Biochemist: The target is a bacterial HPt domain-containing protein: MDFKHLANELGVGEDIFIELVDSWINSTGEDIVTLESVRDASDINKAVDYAHKIKGASFQLGFNEIAEVAKSVEIRARSGSIEGLAAALGELRTKRVEIMEFRKNFPTHA

The starting antibody Fv, numbered sequentially along each chain, is: VH: QVQLVQSGAEVKKPGASVKVSCRASGYNIADYATHWVRQAPGQGLEWMGWSLAKFGLRNYTQKFQGRVTLTTDTSINTAYMELSRLRPDDTAVYYCARGEGFLGGGHEIEPWGQGTLVTVSS VL: QSVLTQPPSASGSPGQSVTISCTGTSNKIVKLDYVSWYQHHPGKAPKLMIYEVSYRQSGVPDRFSGSKSGNTASLTVSGLQAEDEADYYCNSLLNRRYWVFGGGTKLTVL

Predicted starting complex, target first:
């Protein structure tokens, strides 16, 4: 994980990029909590909407592995299934913690 | 409900600048990307760039770097595209369109403004 | 020159099916998973028809469908009607940072 490289690919300064990462950490944390509330297929639209959001946001920041996990949830939810949602949420939580650790150790500039 | 309304047609001389406005209704323009796309006569759609005021983000194709300026006035819910050093081949219909917000998940571009014809001639 | 290649024209008789292709270059810059299709009638704004390869936008008839195979996305219009005569553009991402349109396909209803 190289935030300096990802910022450059996005065409923004590092200070703006880490602000976006902080927003992603907070938003994705809330979205995971919302997805945890999905109990069955009666809430399938919630699974679609929030997985879609995590997928796109992760892709935009270059978090491709996270985007692929969220994409798998979205695809299954659009077909009417929440099968595998709990396992995917476990992966998303783990990967979010990894991003948080990279963010924590990233040098800040004044 | 959600719509974008653009400023009227403009006629400009080579070397001048043009500033096209795009007023959003039904949503807060600061929270969503605004894309700019043009179509020259007899040509296809050409993506120019986008802006997202919430984070101060802007992107342009290399072709328009240094000539295009994207701004947003959130107090009147309006985005602007200014193109400088106009040439006759900048004659086109210029569209604004809403993208999803950054971190909003989508890459869809909908809805579109009605278009603004900019004619560049001597 | 566009990195998304479309045939310049296509045609079909009323009631038949037509498929329009959108082929990415052989490099890995273009994300075909995010292909959208736009319909453009002269004098009107473009209209989103299909997003993320195969999902129909709200209000789009189900005779419009999208698919992808390898490095080519396809728009299929079945049950062709006179109002389907328009220009059709594929659109996708380049480098996470830029969007690109294909060159467009003029669909003629015979």

Structural biologist: All the structures and outcomes here are model predictions, untested by experiment.

Biochemist: With heavy G105H and light Y34L+L93F, is the binder predicted to become less sticky toward the target?

Structural biologist: Yes, less sticky, so the starting design remains the baseline. In CDR-H3, heavy His105 reaches target Asp49, where glycine has no steady contact, and heavy Gly106 gains a backbone hydrogen bond to target His52. Both light positions still touch target Phe59. These contacts don't explain the decline.

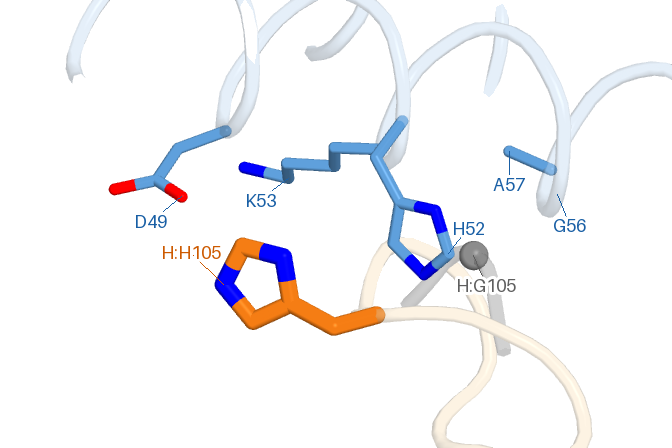
Heavy G105H near target Asp49 and His52, with the old side chain gray, the new one orange and target residues blue. Here and below, any dashes link polar atoms that lie close in one sampled model; the text follows the consensus of the predictions, so the two can differ.

Biochemist: Is heavy F102M+H107F predicted to disrupt association?

Structural biologist: No, predicted association is strongly promoted, and this becomes the baseline. In CDR-H3, Met102 keeps target Leu20 and trades Leu61 for Gln60. Heavy His107 touches only target Phe59, whereas Phe107 also covers Gly56 and Gln60. A nonpolar ring plausibly suits the flat patch beside that glycine, though the methionine may share the credit.

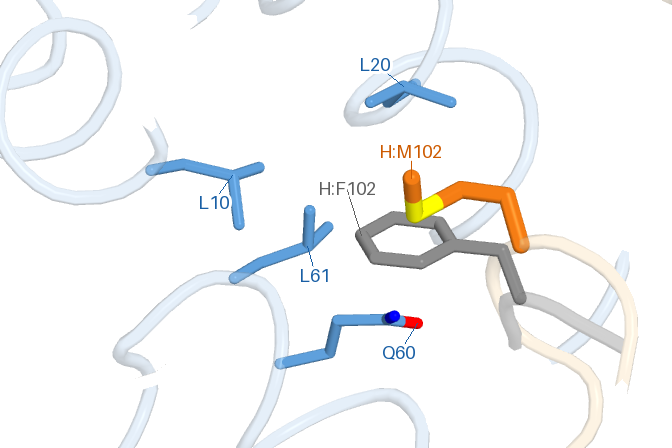
Heavy F102M beside target Leu20, Gln60 and Leu61.

Biochemist: Does heavy L57I+L103E represent an improvement in predicted binding?

Structural biologist: Yes, an improvement, and both carry forward. In CDR-H2, Ile57 adds target Leu20 to leucine's hydrophobic contacts with Val12 and Ile16. Heavy Glu103 gives up leucine's contacts with target Trp24, Ala57, Gln60 and Leu61, but hydrogen-bonds to Ser23 and, through backbone, Ser27. A carboxylate suits serine hydroxyls, although either mutation could drive the gain.

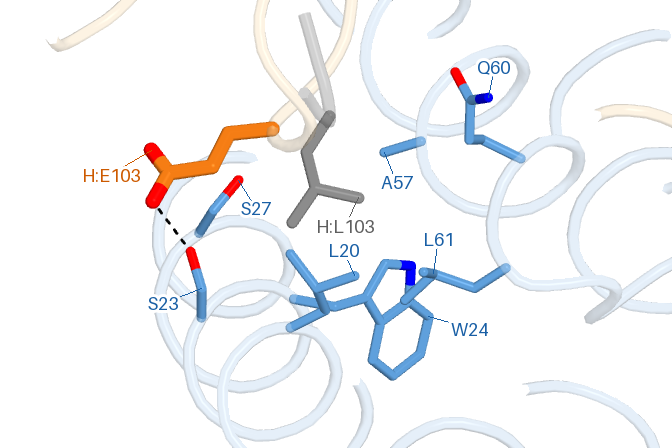
Heavy L103E among target Ser23, Trp24, Ser27 and Leu61.

Biochemist: With heavy F107M and light K31R+Y55K, should the binder become less sticky?

Structural biologist: Yes, it is predicted to be less sticky, so the baseline stays. Heavy Met107 keeps the ring's partners. Light Arg31 still touches target Phe59 but sits near Lys71. Light Lys55 gains a salt bridge to target Glu74, yet loses tyrosine's hydrogen bond to Arg78 and lies close to target Lys55 and Arg78. Repulsion may contribute, as may light Arg96 losing its hydrogen bonds to the target backbone.

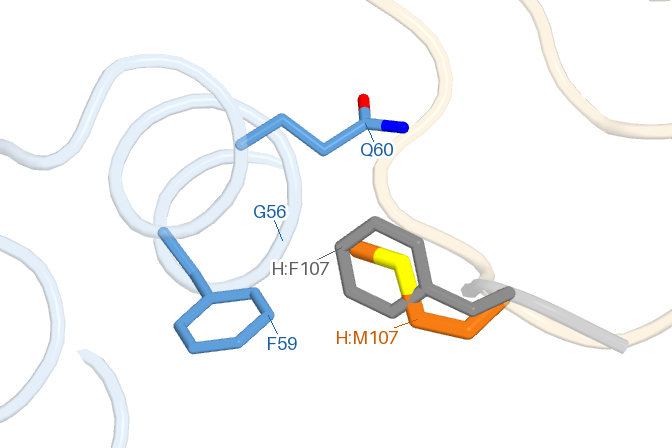
Heavy F107M against target Gly56, Phe59 and Gln60.

Biochemist: Does heavy G56I+I57W disrupt association in the model?

Structural biologist: No, predicted association is essentially unaffected, and neither is kept. Heavy position 56 only grazes target Ile16 either way. The larger heavy Trp57 reaches target Leu10 and Gln60 but loses Ile16, while light Arg96 loses its hydrogen bond to target Leu6. Gains and losses seem to cancel.

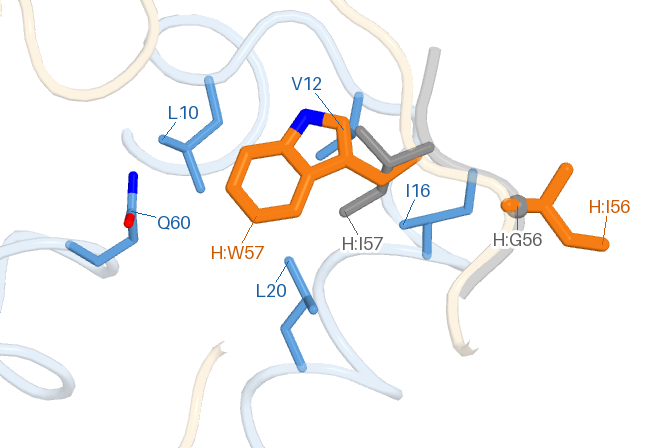
Heavy G56I+I57W near target Leu10, Val12, Ile16 and Leu20.

Biochemist: Is heavy D31N+A33I with light N95G predicted to improve binding?

Structural biologist: Yes, it is an improvement and becomes the baseline. Neither CDR-H1 position steadily contacts the target before or after. In CDR-L3, Asn95 brushes target Glu9 and Gly95 brushes Phe59. The contacts offer no explanation, though loop shape might matter.

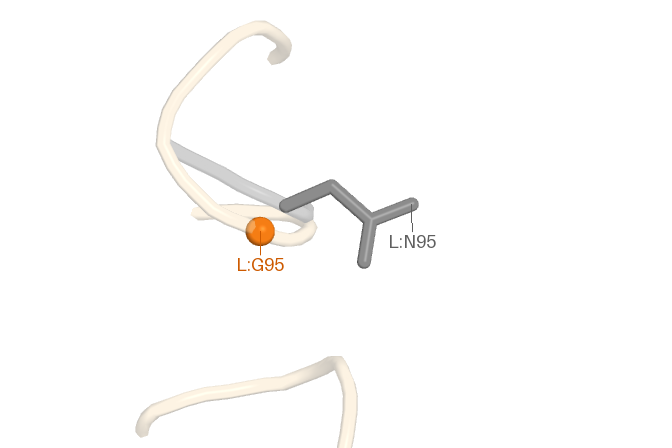
Light N95G, with no target residue close enough to draw.

Biochemist: With heavy F55Y and light Y34F, is the binder expected to become less sticky?

Structural biologist: No, it is predicted to be about equally sticky, so the baseline holds. In CDR-H2, Tyr55 still rests on target Glu19 and Leu20, and hydrogen-bonds to Ser23 where phenylalanine simply packs. Light position 34 keeps target Phe59 without its hydroxyl. Both rings survive, which may be what counts.

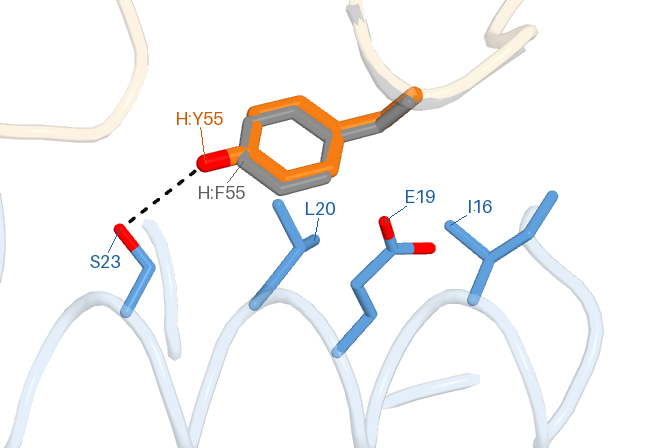
Heavy F55Y beside target Glu19, Leu20 and Ser23.

Biochemist: Is heavy M102I+G105T+F107N predicted to disrupt association?

Structural biologist: Yes, predicted association is severely disrupted, and the variant is dropped. Heavy Ile102 keeps target Leu20 but loses Gln60, and the small, polar heavy Asn107 abandons target Gly56, Phe59 and Gln60. Heavy Thr105 packs against target His52 and Lys53, with a backbone hydrogen bond to His52, but that apparently cannot replace the lost packing.

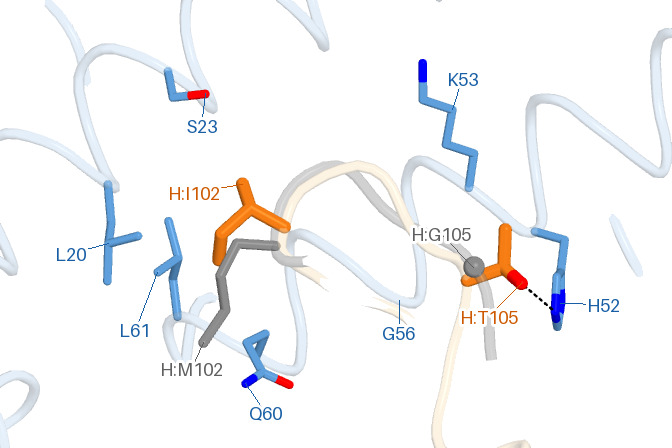
Heavy M102I+G105T near target Leu20, His52, Lys53 and Gln60.

Biochemist: Does heavy F55I+G106D represent a predicted improvement?

Structural biologist: No, a large regression, so the baseline stands. The variant has no reliable modelled placement, so its contacts are unknown. It removes the heavy Phe55 ring from target Glu19, Leu20 and Ser23, and puts a charge in place of a flexible CDR-H3 glycine near target His52. Either could be costly.

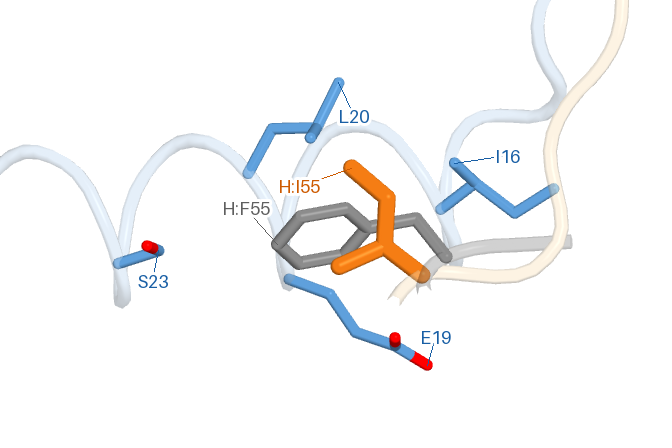
Heavy F55I laid onto the baseline pose, near target Glu19, Leu20 and Ser23.

Biochemist: With heavy G56F and light Y34V+R96G, is the binder predicted to become less sticky?

Structural biologist: Yes, far less sticky, with no trustworthy pose, and nothing is kept. In the baseline, light Arg96 in CDR-L3 forms a salt bridge with target Glu9, hydrogen-bonds to the Leu6 and Gln60 backbone, and lies against Leu10, Phe59 and Gly62. Glycine has no side chain for that work. Still, losing the light Tyr34 ring from target Phe59, or adding bulk at heavy 56, may also hurt.

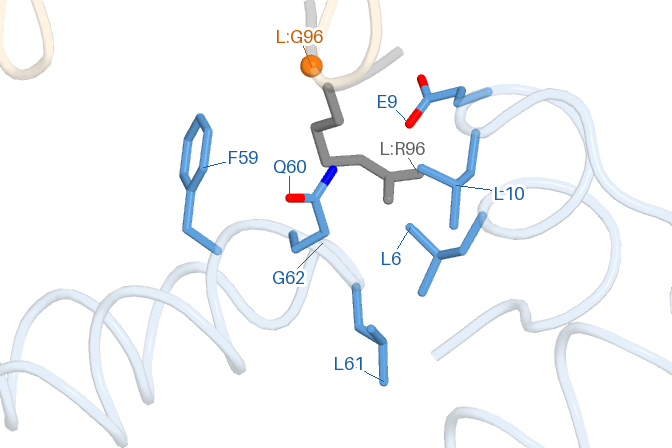
Light R96G laid onto the baseline pose, near target Leu6, Glu9, Phe59 and Gln60.

Biochemist: Should heavy F55M+I57Y+E103A disrupt association?

Structural biologist: Yes, predicted association is greatly disrupted, so the baseline is unchanged. Of their earlier target partners, heavy Met55 retains only Leu20 and heavy Tyr57 only Val12. Heavy Ala103 cannot hydrogen-bond to target Ser23 and loses steady contact altogether. The hold on the target helix carrying Leu20 and Ser23 appears to loosen at several points.

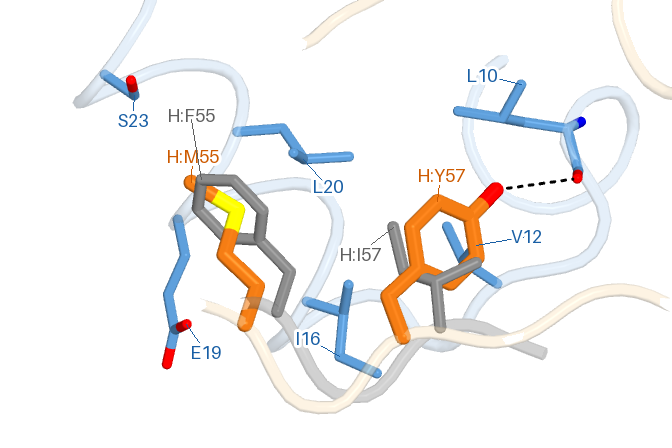
Heavy F55M+I57Y beside target Val12, Ile16, Leu20 and Ser23.

Biochemist: Does heavy G105E with light K31R+G95L improve predicted binding?

Structural biologist: No, it is a marked regression and is set aside. Heavy Glu105 gains a backbone hydrogen bond to target His52, light Arg31 keeps target Phe59, and light Leu95 only skims target Glu9. Heavy Glu103 slips off target Ser27. That hardly explains so large a drop, but replacing the glycines may strain their loops.

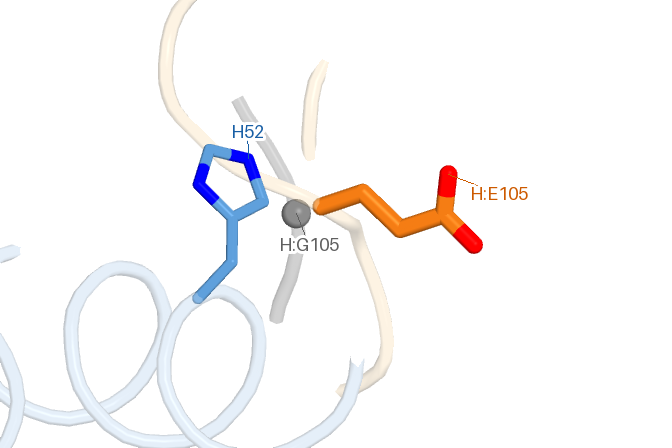
Heavy G105E next to target His52.

Biochemist: With heavy G105R and light Y34G+E52N, does the modelled binder become less sticky?

Structural biologist: Yes, much less sticky in the prediction, so the baseline stays. Heavy Arg105 gains a salt bridge to target Asp49, but light Gly34 loses target Phe59. In CDR-L2, Asn52 exchanges glutamate's salt bridge with target Lys55 for hydrogen bonds to Lys55 and Glu74. The missing ring and charge pair may outweigh these gains.

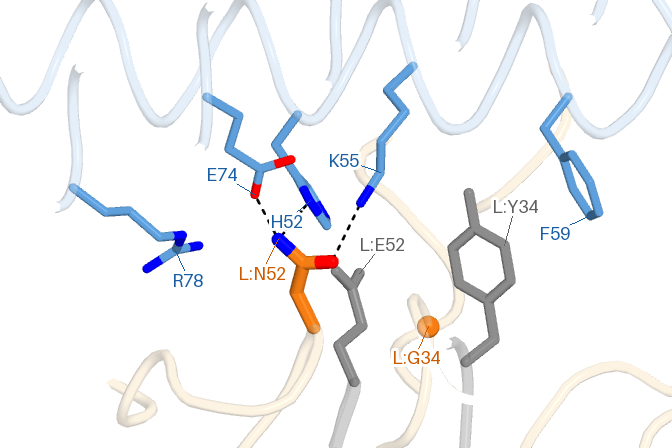
Light Y34G+E52N near target His52, Lys55, Phe59 and Glu74.

Biochemist: Is heavy E103L+E110D with light W99Y expected to disrupt association?

Structural biologist: Yes, predicted association is disrupted, and none carries forward. Restored heavy Leu103 packs against target Ser23, Trp24 and Ala57 but forfeits the Ser23 hydrogen bond. Heavy 110 makes no steady contact either way, and light 99 loses a faint touch on target Gln60. This fits a preference for glutamate at heavy 103 without isolating it.

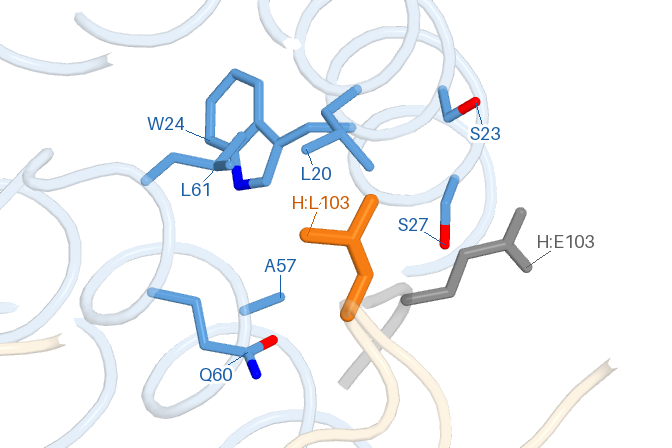
Heavy E103L among target Ser23, Trp24, Ser27 and Ala57.

Biochemist: Does heavy F55D with light R96N represent a predicted improvement?

Structural biologist: No, a steep regression, with no dependable pose, so the baseline holds. Heavy Asp55 would put a negative charge beside target Glu19 and the hydrophobic Leu20. Light Asn96 is neutral, and probably too short to bridge target Glu9 and the Gln60 backbone as arginine does. Either could account for it.

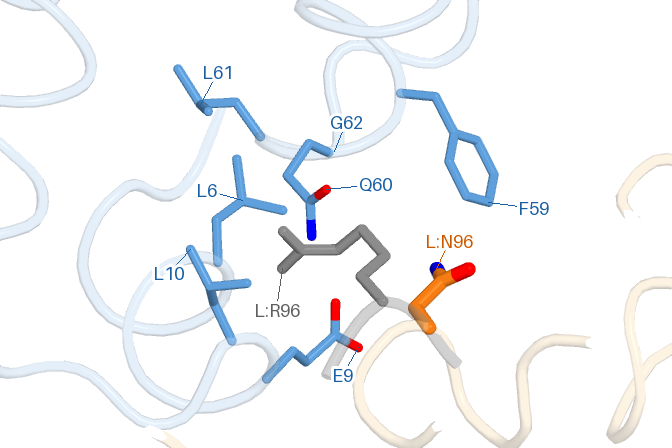
Light R96N laid onto the baseline pose, near target Leu6, Glu9 and Gln60.

Biochemist: With heavy E103Q+G105I and light K31S, is the binder predicted to become less sticky?

Structural biologist: Yes, far less sticky, and these are dropped. Heavy Gln103 leaves target Ser23 and Ser27 and, like heavy Ile105, merely brushes target Lys53. Light Ser31 hardly reaches target Phe59, where lysine's long chain rests. Lost contacts on both chains plausibly add up.

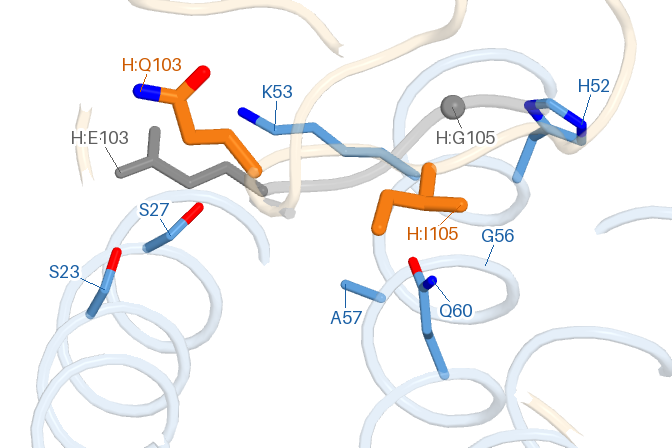
Heavy E103Q+G105I near target Ser23, Ser27 and Lys53.

Biochemist: Which design is best overall?

Structural biologist: The one carrying heavy D31N+A33I+L57I+F102M+L103E+H107F and light N95G. Its modelled interface is confident, and its predicted binding is far better than at the start.

Its sequence is: VH: QVQLVQSGAEVKKPGASVKVSCRASGYNIANYITHWVRQAPGQGLEWMGWSLAKFGIRNYTQKFQGRVTLTTDTSINTAYMELSRLRPDDTAVYYCARGEGMEGGGFEIEPWGQGTLVTVSS VL: QSVLTQPPSASGSPGQSVTISCTGTSNKIVKLDYVSWYQHHPGKAPKLMIYEVSYRQSGVPDRFSGSKSGNTASLTVSGLQAEDEADYYCNSLLGRRYWVFGGGTKLTVL

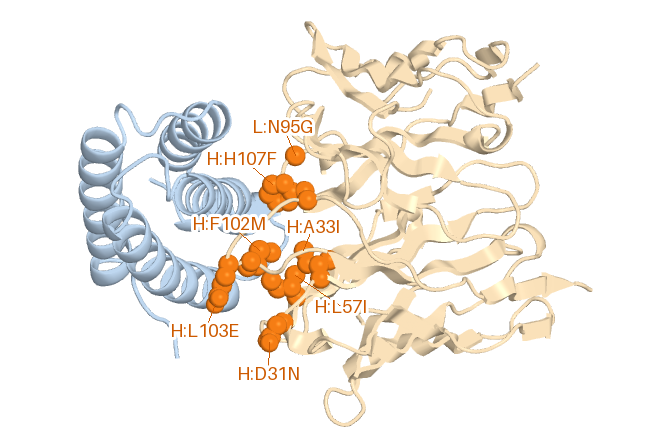
The final complex, with the target pale blue, the binder pale orange and side chains that differ from the start as orange spheres.

Biochemist: What does this target want from a binder?

Structural biologist: The predictions favor covering its nonpolar patches, though mutations always come in groups, so individual roles are inferred. Target Phe59 is surrounded by heavy Phe107, an aromatic at light 34, light Leu93 and the long chain of light Lys31. Target Leu20 takes an aromatic at heavy 55, a hydrophobic residue such as isoleucine at heavy 57, and heavy Met102.

Around these, the favored polar partners are heavy Glu103 for target Ser23, light Arg96 for target Glu9 and nearby backbone, light Glu52 for target Lys55, and light Asp33 for target Lys71.

The predictions argue against removing those rings, shortening light Arg96, or adding positive charge near target Lys55 and Arg78. They also favor keeping glycine at heavy 105, since every variant replacing it fares worse, even when it adds contacts.